# Mutating a minibinder against a Legionella PAS domain-containing protein

The starting design was an 81-residue minibinder that lay with its three-stranded sheet against the target, a PAS domain-containing protein from Legionella. Binding was never measured: all structures and outcomes here are computed predictions.

Target sequence (possibly one domain of the protein): MATKISEMIVQEDIPAITINEEGIITQINERFQKVYGWEKQNLIGNPLFIIIPEEFHTAHDIGFSRFLKTEKPTLLGKPLALSIRHATGGTLPAEHTIYGEKNEGKWIFGALIKPMD

Starting binder: DDDDDDDDDDDYPFIELKLYRGRDKNGNIVYWVTVLALLEDKNGEYKYLKRLEEQSSEEEALRIAYEFLKEAIEFLKKQLQ

Residues belong to the binder unless marked as the target's. At one end of the interface, Y20 and W32 covered a hydrophobic patch formed by target I24, P47, F49 and I50, and the R23 backbone hydrogen-bonded to target N46. Further along, the sheet met the target's helical stretch from H57 to K69, where L36 touched target I62, E16 hydrogen-bonded to target S65, R51 paired with target D61, and E40 and E45 paired with target R66.

## Round 1: K18R, K50Y

K18R with K50Y made a better predicted binder, and both were kept. K18 had only grazed the target, whereas arginine hydrogen-bonded to the backbone of target E22. Position 50, previously unengaged, now laid a ring against target H57, T58 and D61 and hydrogen-bonded to that aspartate. The pose shifted, bringing L38 and Y46 onto target R66 while E45, K47 and L49 lost contacts. Either mutation could account for the gain.

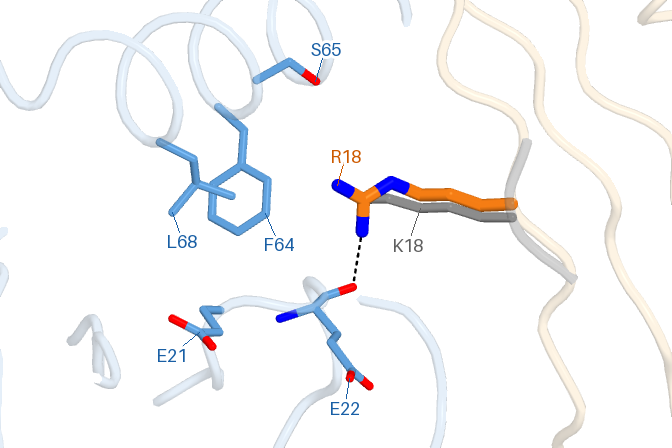
K18R near target E22, F64 and S65, with the old side chain gray, the new one orange and target residues blue. Only one of the repeated predictions is pictured each time, with dashes for its possible hydrogen bonds; some don't hold up in repeat predictions, and the text doesn't count them.

## Round 2: D2L, K25M, I73R

D2L, K25M and I73R left predicted binding essentially unchanged and were not kept. Methionine settled against target W38 and N42, where lysine had only brushed the asparagine. Positions 2 and 73 stayed out of steady contact.

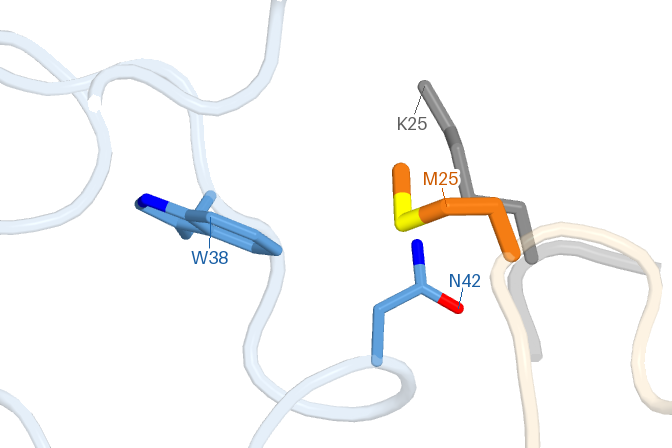
K25M beside target W38 and N42.

## Round 3: F14Y, Y46E, Y50K, L52M

With F14Y, Y46E, Y50K and L52M, computed binding went down. Y14 added a hydrogen bond to target S65, and E46 and K50 formed salt bridges with target R66 and D61, respectively. However, the ring packing at 46 and 50 disappeared, and position 52 let go of target H57. Exposed charge pairs, which compete with water, may have been poor compensation.

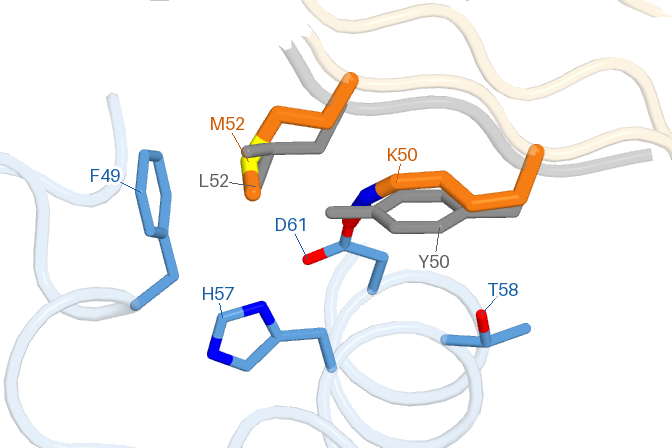
Y50K and L52M with target F49, H57, T58 and D61.

## Round 4: D9Y, K25Y, E40W, L52D

The set D9Y, K25Y, E40W and L52D was computed to be strongly unfavorable. L52 had rested on target F49 and H57. Aspartate hydrogen-bonded to the histidine but put a negative charge near target E54, a plausible penalty. Y25 reached target A87, while the other new rings made little or no contact.

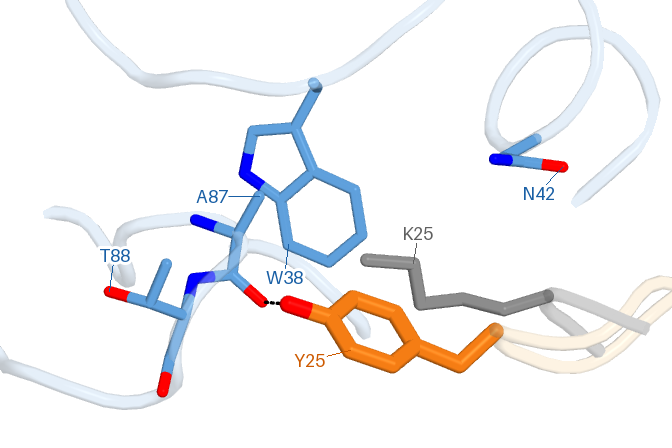
K25Y with target W38, N42, A87 and T88.

## Round 5: E16N, K25M, Y46Q

E16N, K25M and Y46Q improved predicted binding and became part of the best design so far. N16 preserved the hydrogen bond to target S65, M25 met target W38 and N42, and Q46 largely withdrew from target R66. R18 switched from target E22 to a salt bridge with target D61 and a hydrogen bond to target S65, while Y50 lost its hydrogen bond. Removing a negative charge near target D61 may have helped, though E16N was not tested alone.

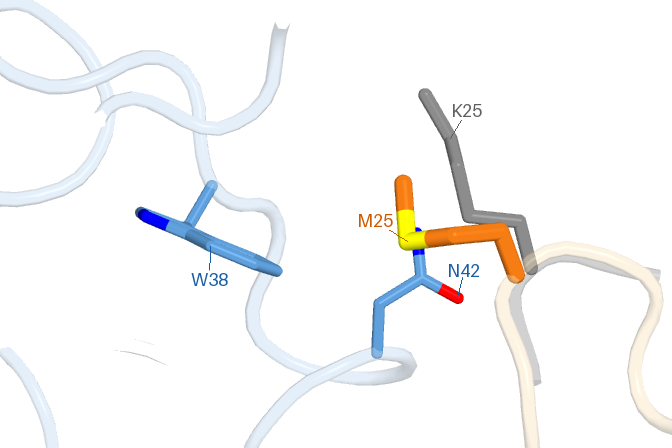
K25M next to target W38 and N42.

## Round 6: R18M, L52Y

R18M plus L52Y gave a much poorer predicted binder. Methionine could not reproduce arginine's polar links to target D61 and S65. Tyrosine at 52 retained leucine's partners, target F49 and H57, so losing arginine seems the likelier cause.

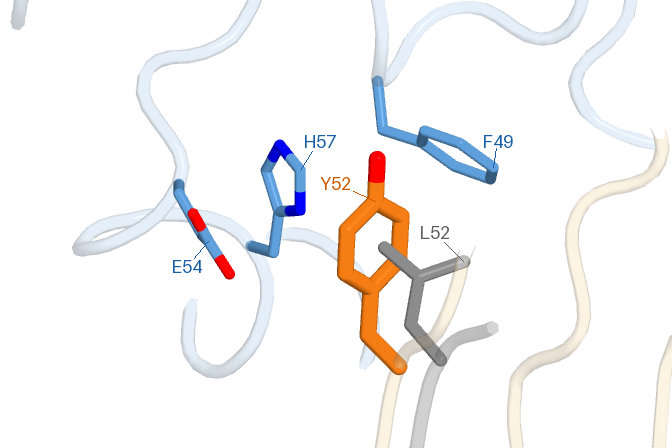
L52Y with target F49, E54 and H57.

## Round 7: D8E, G22T, W32Y, T34F

After D8E, G22T, W32Y and T34F, computed binding fell sharply. W32 had spanned target N46, P47, F49 and I50, but the smaller tyrosine reached only the phenylalanine. R18 also lost its polar links. New contacts from E8 to target K72, T22 to target N46 and F34 to target D61 evidently did not compensate.

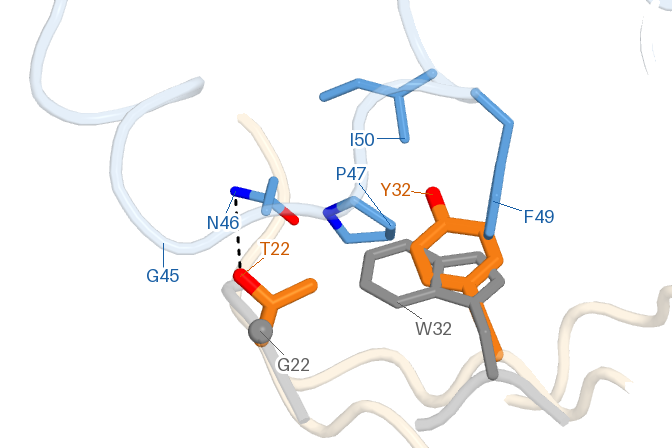
W32Y and G22T with target N46, P47, F49 and I50.

## Round 8: R18H, W32M

Combining R18H and W32M greatly reduced predicted binding. The binder could not be placed reliably, so its new contacts are unknown. Giving up both arginine's salt bridge to target D61 and tryptophan's broad ring may have removed too much support.

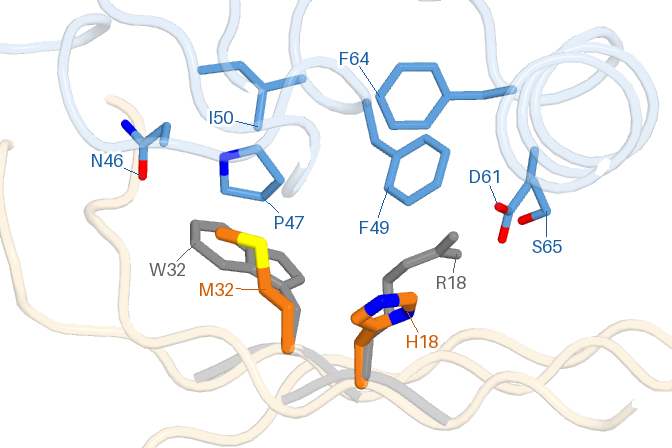
W32M and R18H with target P47, F49, D61 and S65.

## Round 9: D1N, D2L, L38F, F75Y

D1N, D2L, L38F and F75Y were computed to be favorable, and all were carried forward. L38 had leaned on target R66, and the larger phenylalanine also reached target I62. M25 slipped off target W38. The other mutated positions made no lasting contact, making fuller coverage of the target helix a reasonable but unproven explanation.

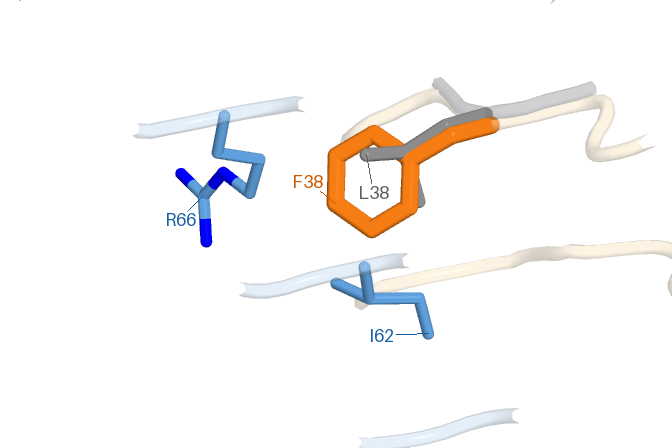
L38F beside target I62 and R66.

## Round 10: D11Q, R23Q, W32I

With D11Q, R23Q and W32I, the design was a far poorer predicted binder. The mutations removed the charge that had paired D11 with target R66 and the large ring over the patch around target F49. No dependable pose emerged to show which loss mattered.

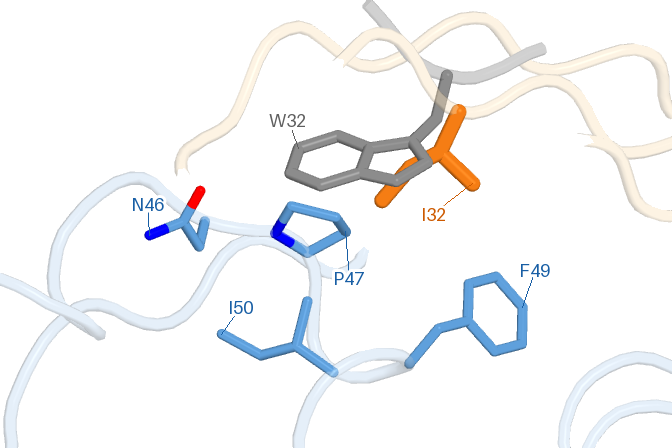
W32I with target N46, P47, F49 and I50.

## Round 11: R18I, G22S, L52M

R18I, G22S and L52M sent computed binding steeply down. Isoleucine, short and nonpolar, abandoned target D61 and S65. S22 hydrogen-bonded to target N46 and M52 added target H57, but W32 lost target N46 and I50. Besides the cost of losing arginine, a side chain at 22 may have disturbed the tryptophan's fit.

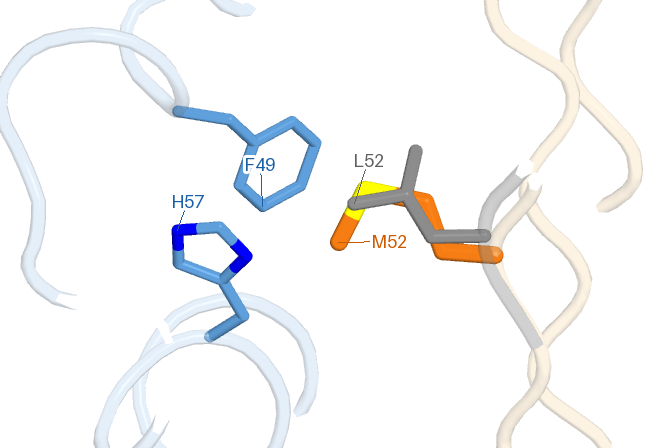
L52M beside target F49 and H57.

## Round 12: D10E, L36E, E40I, Q46E

Under D10E, L36E, E40I and Q46E, predicted binding was reduced. E36 kept leucine's contacts and hydrogen-bonded to target S65, but placed a like charge beside target D61, which lost its pairing with R18. Salt bridges from positions 10 and 40 also vanished, although E46 gained one with target R66. Repulsion at 36 probably contributed.

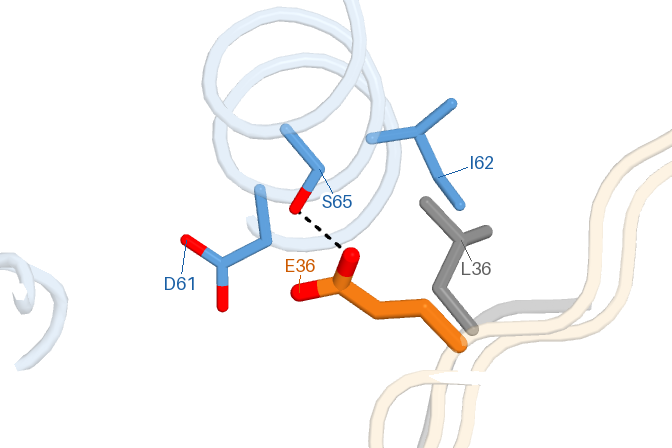
L36E with target D61, I62 and S65.

## Round 13: W32D, T34I, E40Y

W32D, T34I and E40Y together were computed to be highly unfavorable. Of tryptophan's partners, aspartate retained only target F49, and a small charged group is likely ill suited to that nonpolar surface. I34 also touched target F49, while Y20 lost it. Y40 exchanged a salt bridge with target R66 for packing and a hydrogen bond.

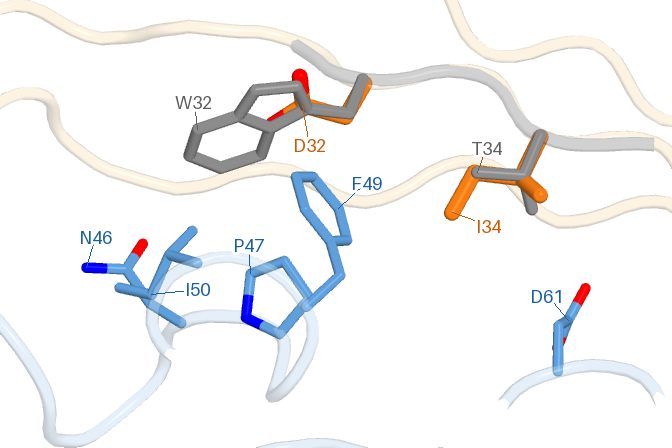
W32D and T34I with target P47, F49, I50 and D61.

## Round 14: Y20L, Y48F

Y20L with Y48F markedly lowered computed binding. Leucine held target P47 and F49 but no longer reached target I24, whereas F48 preserved the contacts with target T58 and I62. Elsewhere, R18 lost target S65 and W32 lost target N46. This points tentatively to a need for the larger ring at 20.

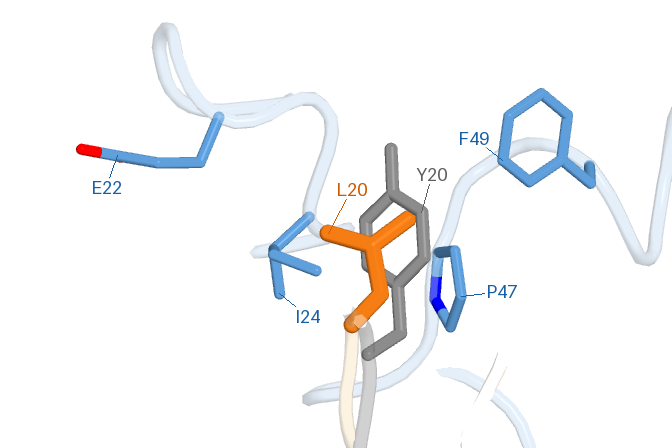
Y20L with target I24, P47 and F49.

## Round 15: R21Q, G22A

R21Q and G22A produced a much poorer predicted binder. Both positions only skimmed the target's G45 to P47 loop before and after, and W32 lost target N46. Glycine may allow a closer approach, but the contacts hardly explain so large a drop.

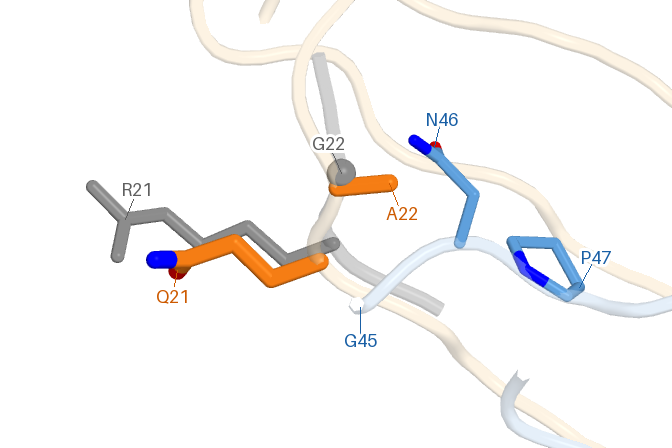
G22A and R21Q near target G45, N46 and P47.

## Round 16: D10T, Q46M

With D10T and Q46M, computed binding stayed about level, and neither was kept. Threonine gave up the salt bridge to target K72, suggesting that it contributed little. Position 46 remained at the fringe of target R66.

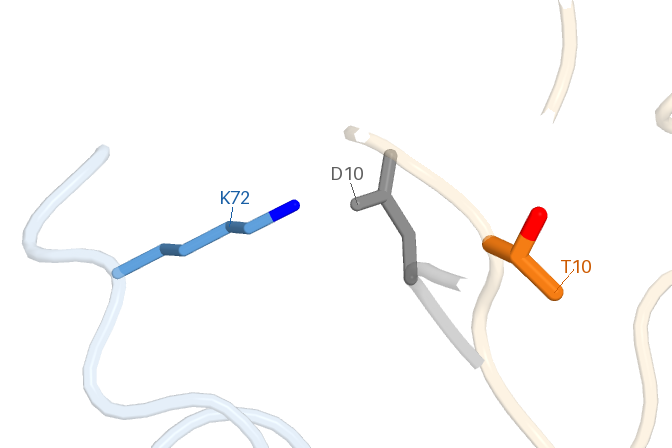
D10T near target K72.

## Round 17: F14W, R23Q, Y50F

F14W, R23Q and Y50F reduced predicted binding. W14 still lay on target S65, R66 and K69, Q23 kept the backbone hydrogen bond to target N46, and F50 retained tyrosine's partners. D10 lost its seemingly dispensable salt bridge, so the contacts offer no clear cause.

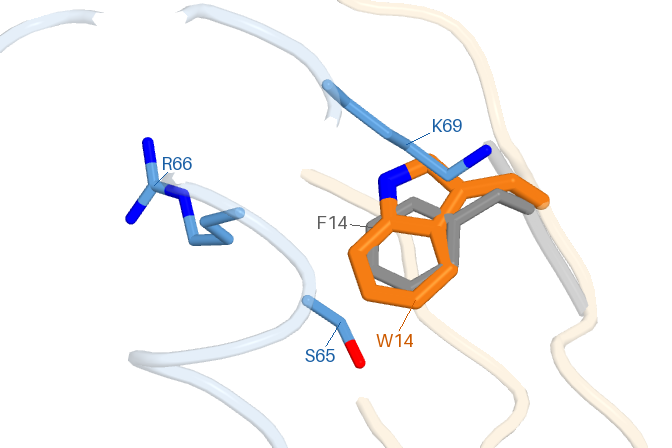
F14W with target S65, R66 and K69.

## Round 18: N16L, L36R

N16L and L36R were computed to be very unfavorable. The resulting pose was too uncertain to interpret. Leucine cannot make asparagine's hydrogen bond to target S65, and arginine may have been too long and polar for L36's place against target D61 and I62.

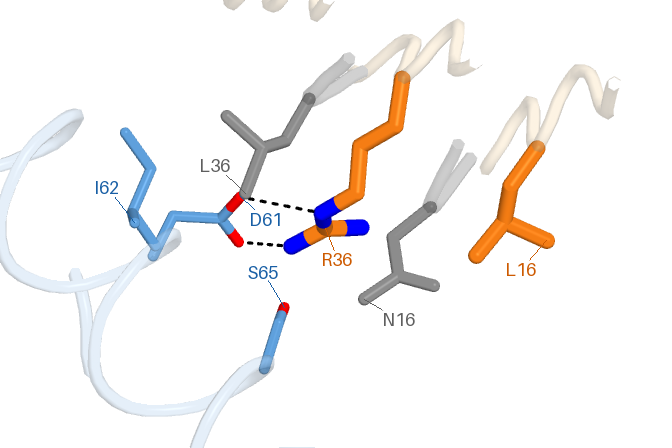
L36R and N16L with target D61, I62 and S65.

## The final design

The design from round 9 was the best overall and a far better predicted binder than the start. It carried D1N, D2L, E16N, K18R, K25M, L38F, Y46Q, K50Y and F75Y.

Final binder: NLDDDDDDDDDYPFINLRLYRGRDMNGNIVYWVTVLAFLEDKNGEQKYLYRLEEQSSEEEALRIAYEFLKEAIEYLKKQLQ

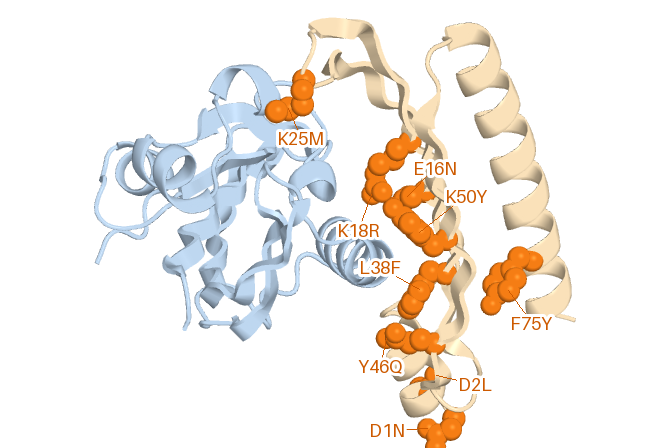
The final complex, with the target pale blue, the binder pale orange and side chains that differ from the start as orange spheres.

## What this target wants from a binder

Because mutations always came in groups, preferences at single positions are inferences. Over the hydrophobic patch around target P47 and F49, the predictions favor large aromatics, W32 and Y20, with glycine at 22 and leucine at 52. Along the target helix, they favor R18 pairing with target D61 and a neutral hydrogen-bonding N16 at target S65. Around that polar center they favor nonpolar and aromatic cover: L36 and F38 on target I62, and Y50 across target H57, T58 and D61. F14 and Y48 complete that surface.

The predictions argue against shrinking W32 or Y20, replacing R18, adding a side chain at 22, charging position 36, or placing an acid at 52 near target E54. Extra hydrogen bonds and salt bridges at the rim did not rescue predicted binding when these central contacts were disturbed.